Engineer: The target is a toxin from the Rhizobium/Agrobacterium group: MNFWKKCIANMSGEAKGYKLAPRARRDLAEIWRYTFETWSLAQADAYYGDIISTVQAIASGRKRGKPIDQIHQGYLTCSCGSHWIVYRQRGAQVVIIRILHQRMNLSRHL

The starting binder is a nanobody: QVQLVESGGALVQPGGSLRLSCAASGFTSNDGAMSWYRQAPGKEREWVAAILLRSGKTSYEDSVKGRFTISRDDARNTVYLQMNSLKPEDTAVYYCARQLIRDYIIESYWGQGTQVTVSS

Here is the predicted structure of the unmutated complex.
Amino acid sequence: MNFWKKCIANMSGEAKGYKLAPRARRDLAEIWRYTFETWSLAQADAYYGDIISTVQAIASGRKRGKPIDQIHQGYLTCSCGSHWIVYRQRGAQVVIIRILHQRMNLSRHL
Amino acid sequence: QVQLVESGGALVQPGGSLRLSCAASGFTSNDGAMSWYRQAPGKEREWVAAILLRSGKTSYEDSVKGRFTISRDDARNTVYLQMNSLKPEDTAVYYCARQLIRDYIIESYWGQGTQVTVSS
Repeated sequence: MNFWKKCIANMSGEAKGYKLAPRARRDLAEIWRYTFETWSLAQADAYYGDIISTVQAIASGRKRGKPIDQIHQGYLTCSCGSHWIVYRQRGAQVVIIRILHQRMNLSRHL
Repeated sequence: QVQLVESGGALVQPGGSLRLSCAASGFTSNDGAMSWYRQAPGKEREWVAAILLRSGKTSYEDSVKGRFTISRDDARNTVYLQMNSLKPEDTAVYYCARQLIRDYIIESYWGQGTQVTVSS
């Protein structure tokens, strides 16, 4: 008996009030791989989950980032761990633009 | 359709060895990881070991380092967990898992589990 025929996959973005732009998806996958290589699978999965939980909180209105209009008009940032989640509001949907390490210069990467 | 099937669970004596197998099928990407988790009665599932499929980089939970080895056989689409110096506290259902990366989305798939019992 297969206890898990198919686990519900992490279906980021769809029908949850947010979207990850293609570049943000790549950022997140690279963060997961780097965390695995540096520490462990357990830490990679935990940190990935923390980032997704923060994105969900932004989309639901439980968290609101700080505007960074002086860098890019309409963008906001919210921190999670060692990263900035860079996003904008588009109508009823939050669009995640980038997920960048806090040591990176935002103006150079946006 | 994707599937993970574990095998090799058994009753062994303390100090013994056992090799678990996880046969994977239906996956079209080899990006991401294969991993082993375990769940003892009354406890939460815990991670044991993992291997990144492209690089072969491995990682282990501290309590199994030096005793357990994860490896893979690409020709057979199979990942193994060699378990040496087994202790009663290793008694658990062992689950194979796949962390699949496709289009930069990470998805998790799980097998059904195989029972390992370590007792005199």

Where do they meet?

Analyst: The binder's CDR2 covers target W32, F36, E37 and L41, while its CDR3 reaches R25, R26, W32 and Y48. Numbering is sequential along each chain. Every structure and binding effect here is computed, not measured. Each mutant is compared with the reference, the best design so far.

Engineer: What's Q99->R in the binder likely to do to binding?

Analyst: Likely diminish it. Q99, in CDR3, rests against target W32 and L41. The mutant has no reliable pose, but a longer, charged side chain may suit those nonpolar neighbours poorly.

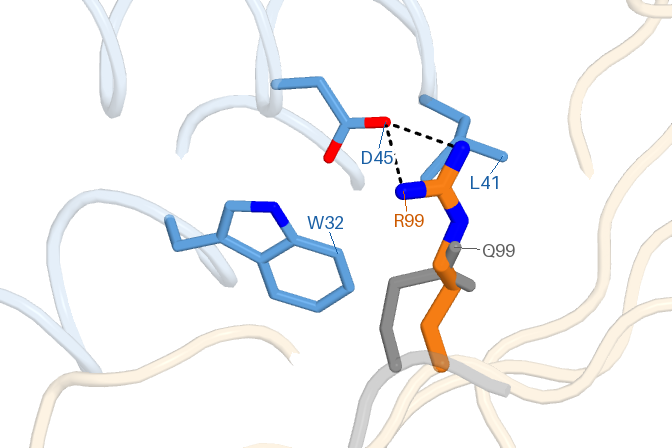
Q99->R near target W32, L41 and D45, with the old side chain gray, the new orange and target residues blue. Here and below, any dashes link polar atoms that lie close in one sampled model; the text counts only contacts that most of the models share.

Engineer: Suppose A50->F and L52->F go in together. What happens?

Analyst: Binding probably weakens sharply. In CDR2, A50 meets target F36 and L41, and L52 meets W32, F36 and E37. Two added rings may crowd this patch, though their placement is uncertain and neither can be blamed alone.

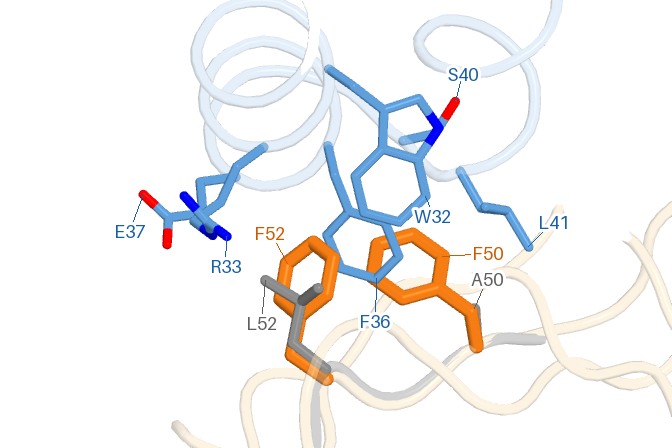
A50->F and L52->F overlaid on the reference pose, by target W32, F36, E37 and L41.

Engineer: What does Y109->G do to affinity?

Analyst: It lowers predicted affinity. Y109, in CDR3, has no consistent target contact and the mutant's pose is unresolved, so contacts don't explain this. Glycine might loosen the loop.

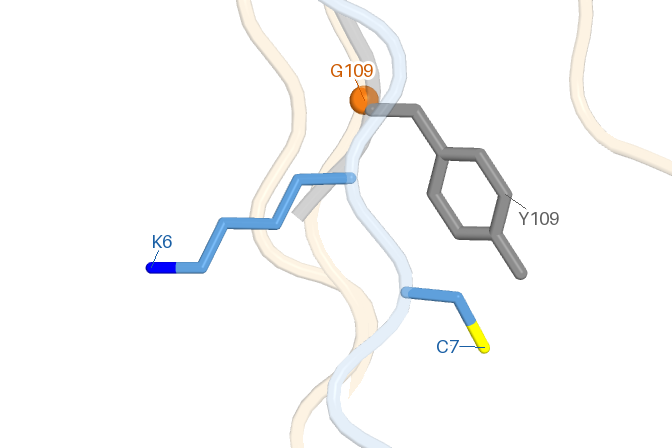
Y109->G near target K6 and C7.

Engineer: How should D31->E with K57->I rank?

Analyst: Below the reference in predicted binding. D31, in CDR1, forms a salt bridge with target R33, and K57, in CDR2, hydrogen-bonds to target E37's backbone. Isoleucine's side chain cannot make that bond, but the new contacts are uncertain and either substitution could be responsible.

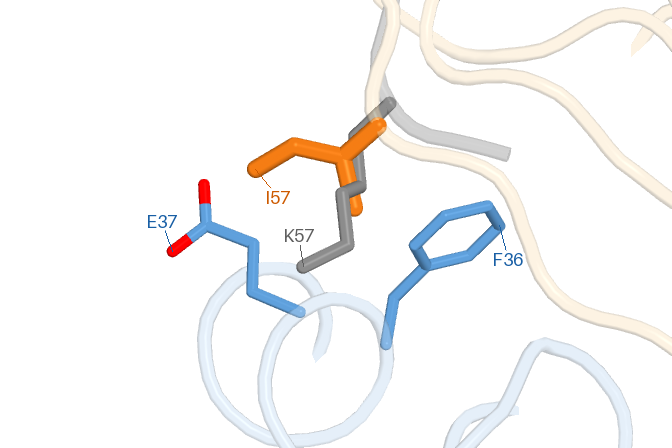
K57->I beside target F36 and E37.

Engineer: Describe the binding consequence of E107->D with Y109->W.

Analyst: Decline, predicted to be steep. Neither CDR3 residue steadily touches the target beforehand, and the mutant cannot be placed reliably, leaving the cause unclear.

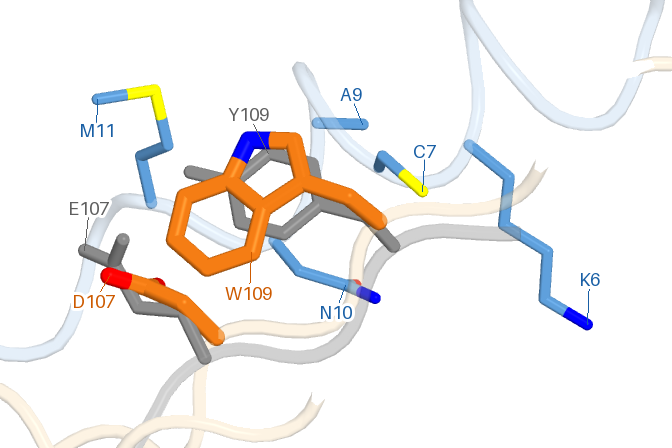
E107->D and Y109->W near target K6, C7 and N10.

Engineer: Does Y104->P make the binder stickier?

Analyst: No, it is predicted to be much less sticky. Y104, in CDR3, lies against target R25, R26 and A29, hydrogen-bonding to R26. No dependable pose emerges, but proline lacks the hydroxyl and may distort the loop.

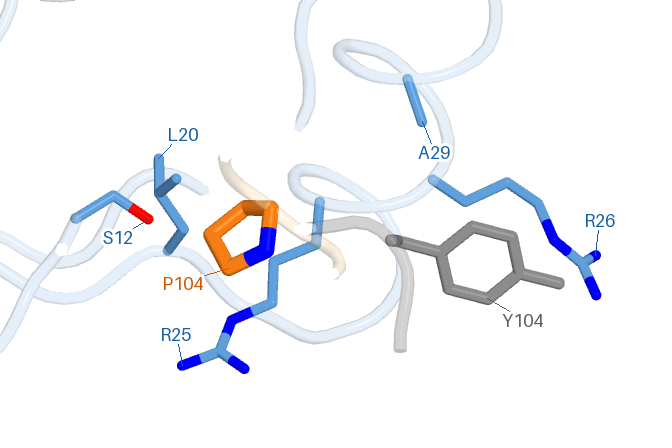
Y104->P overlaid on the reference pose, by target R25, R26 and A29.

Engineer: What's L52->D likely to do?

Analyst: Likely weaken binding. The leucine sits against target W32, F36 and E37. Aspartate's position is uncertain, but it would plausibly give up nonpolar contact and bring negative charge near the target's glutamate.

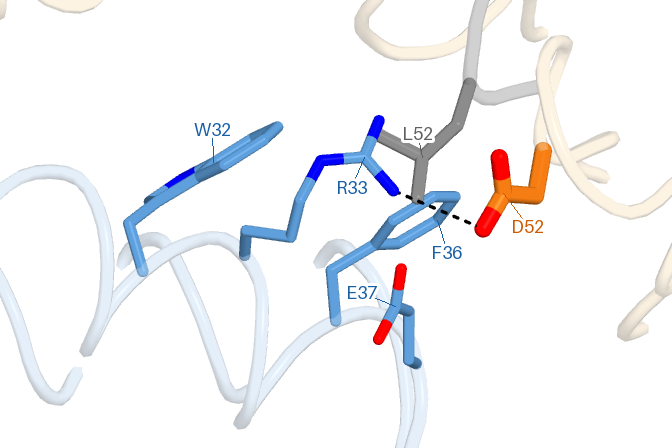
L52->D beside target W32, F36 and E37.

Engineer: Suppose I105->Y is introduced. How does binding respond?

Analyst: It probably weakens greatly. I105, in CDR3, leans on target R25. The larger ring may not fit, although there is no trustworthy pose to confirm that.

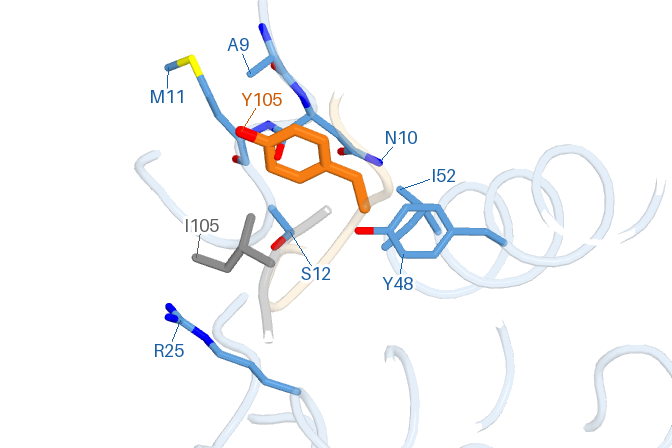
I105->Y overlaid on the reference pose, near target R25, Y48 and I52.

Engineer: What do Y104->K and I106->M together do to affinity?

Analyst: They cut predicted affinity sharply. Y104 lies along target R25 and R26, and I106, also in CDR3, meets target W32 and Y48. Lysine may be repelled by this basic region, but the pose is unsettled and methionine's share is unknown.

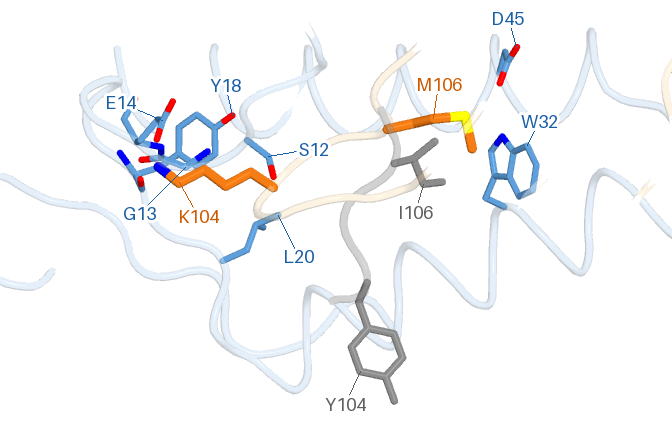
Y104->K and I106->M overlaid on the reference pose, near target Y18, L20 and W32.

Engineer: Where does A50->L rank?

Analyst: Far below the reference in predicted binding. Alanine's methyl tucks against target F36 and L41, while the mutant finds no clear pose. Both mutants that enlarge this residue fare badly, suggesting little spare room.

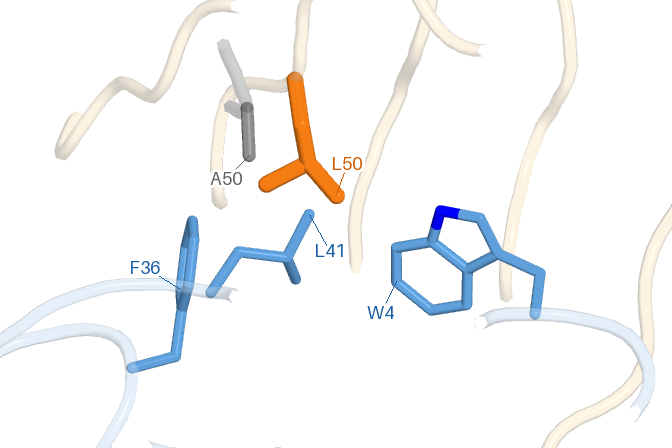
A50->L near target W4, F36 and L41.

Engineer: What is the effect of D103->S?

Analyst: None, or little enough that predicted binding stays level. Aspartate and serine at this CDR3 position both only graze target R25, so little seems at stake in this pose. The starting design remains the reference.

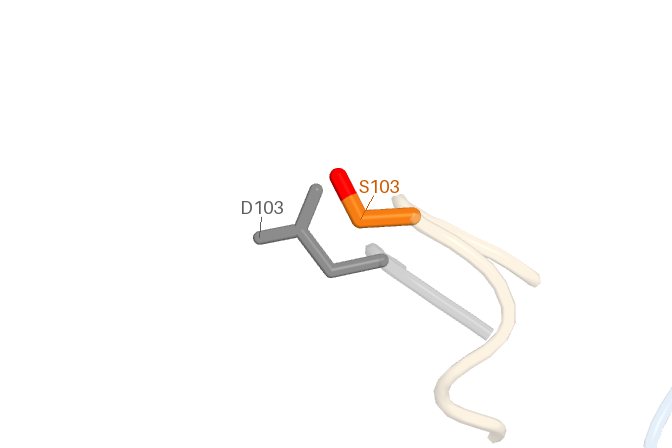
D103->S, with no target residue close enough to draw.

Engineer: Does Y104->D make the binder stickier?

Analyst: Yes, it is expected to be stickier, and becomes the reference. Aspartate keeps contact with target R25 and R26, losing the A29 contact and the hydrogen bond to R26. Negative charge may suit those arginines, although no salt bridge appears.

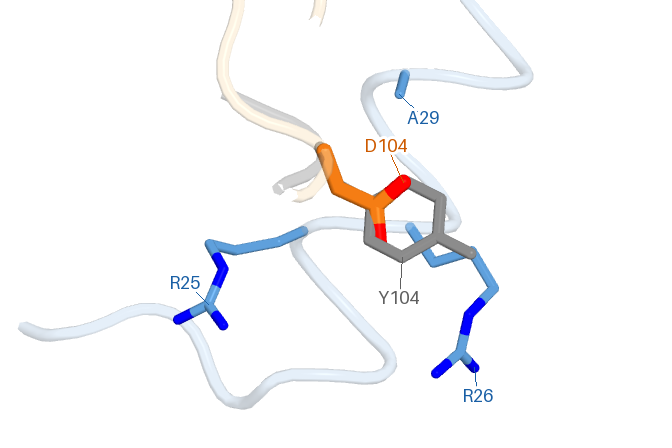
Y104->D beside target R25, R26 and A29.

Engineer: What are S55->N and I106->L likely to do together?

Analyst: Likely enhance binding, and both carry forward. In CDR2, S55 only brushes target E37, whereas the longer asparagine hydrogen-bonds to it. L106 meets target W32 and Y48 as isoleucine does. The new bond, leucine's shape or both could account for the gain.

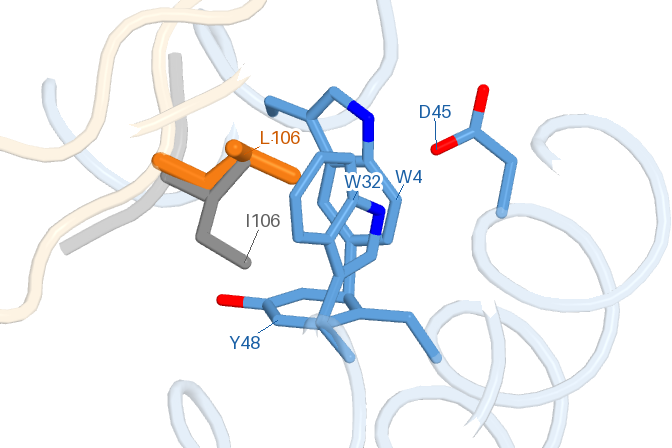
I106->L near target W32, D45 and Y48.

Engineer: Suppose S35->V is added. What happens to binding?

Analyst: It likely improves greatly, making this mutant the reference. Serine, in CDR1, hardly reaches target L41, while valine nestles against it, plausibly a better nonpolar match.

The pose also shifts. Binder L52 gains contact with target R33, and binder S59 with target F36. Binder Q99 trades target W32 and L41 for a hydrogen bond to D45, and binder D31 loses its salt bridge. The benefit may therefore extend beyond valine's own contact.

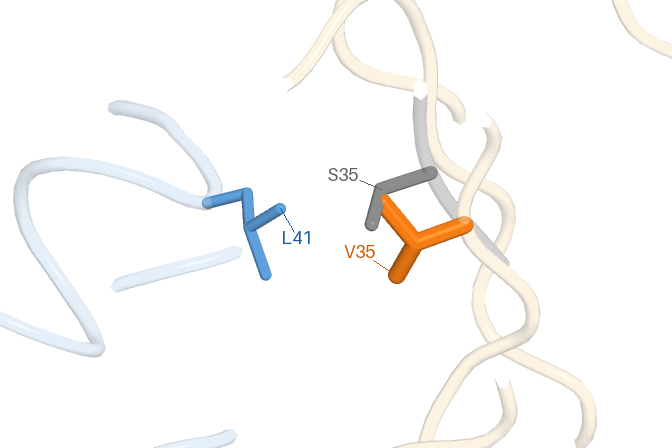
S35->V beside target L41.

Engineer: What does Q99->D do to affinity?

Analyst: It lowers predicted affinity substantially. The hydrogen bond to target D45 disappears, aspartate only skims target W32, and binder L52 loses its hold on that tryptophan. Repulsion from D45 is plausible. Since arginine also fares worse, in the starting design, neutral glutamine seems preferable to either charge.

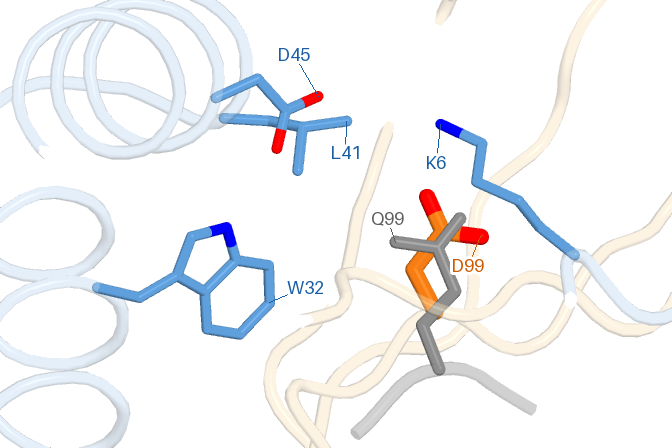
Q99->D near target W32, L41 and D45.

Engineer: How should D103->M with D104->M rank?

Analyst: Far below the reference, by prediction. In the current pose, D103 forms a salt bridge with target R25. D104 now pairs with target K16, hydrogen-bonds to Y18, touches Y18 and L20, and bonds through its backbone to Y48. The methionines cannot be placed reliably, but neither can form a salt bridge, which may explain the drop.

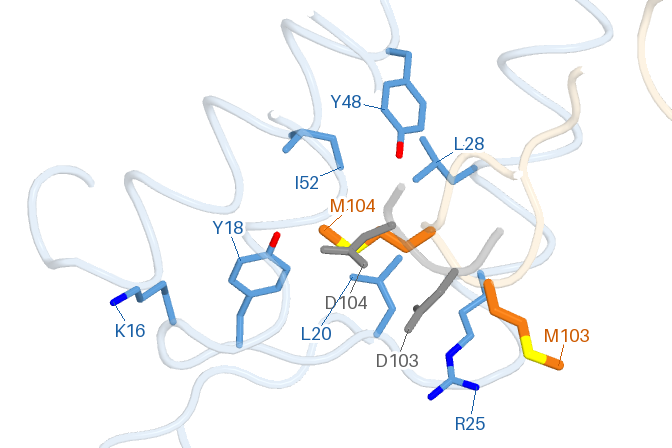
D103->M and D104->M near target K16, Y18, L20 and R25.

Engineer: And a verdict on D104->L alone?

Analyst: Decline, and a large predicted one. Leucine keeps the contact with target L20 and the backbone bond to Y48, but loses K16 and Y18. That suggests aspartate's charge and hydrogen bonding matter more here than nonpolar bulk.

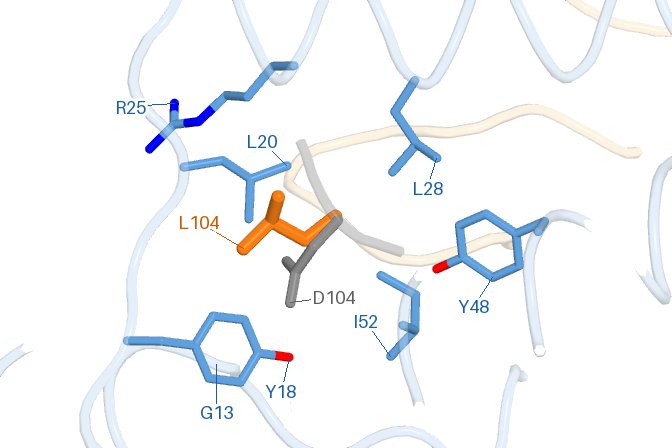
D104->L near target Y18, L20 and Y48.

Engineer: Does S59->Q make the binder stickier?

Analyst: No, about equally sticky as modelled, so serine stays. S59, in CDR2, touches target F36 and hydrogen-bonds to L41's backbone. Glutamine bonds instead to the backbone of target F36 and E37, touching F36 and S40, apparently an even trade.

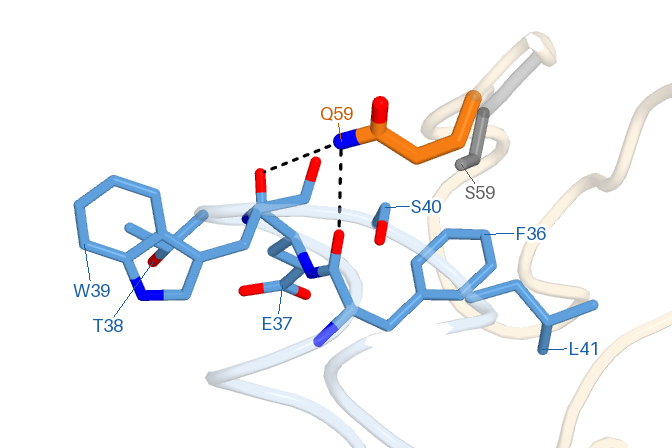
S59->Q beside target F36, E37, S40 and L41.

Engineer: Which design ranks highest overall?

Analyst: The one carrying S35->V, S55->N, Y104->D and I106->L, with a confidently modelled interface and predicted binding far above the start: QVQLVESGGALVQPGGSLRLSCAASGFTSNDGAMVWYRQAPGKEREWVAAILLRNGKTSYEDSVKGRFTISRDDARNTVYLQMNSLKPEDTAVYYCARQLIRDDILESYWGQGTQVTVSS

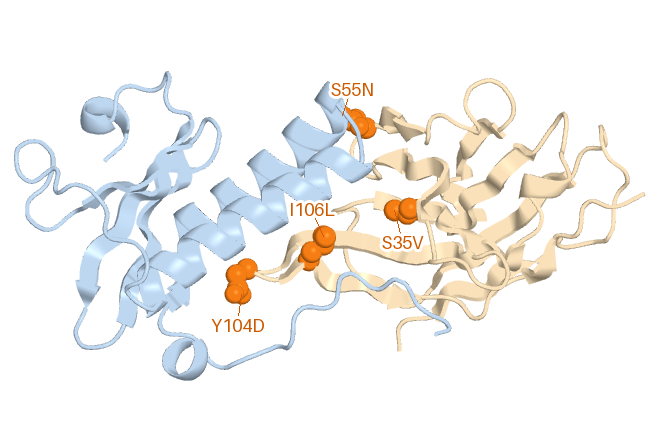
The final complex, with the target pale blue, the binder pale orange and the substituted side chains as orange spheres.

Engineer: What does this target want from a binder?

Analyst: The predictions favor nonpolar side chains of modest size over target W32, F36, L41 and Y48, supplied by binder V35, A50, L52, I101 and L106. They favor aspartate at binder 104, facing target K16 and Y18, with less certain support for D103 opposite target R25. Neutral hydrogen-bonding groups appear to suit the target's acids: binder Q99 for D45, and possibly N55 for E37.

They disfavor bulk at binder 50, aspartate at 52, either charge at 99, proline or leucine at 104, and tyrosine at 105. They also favor keeping binder Y109, even though it makes no steady contact with the target.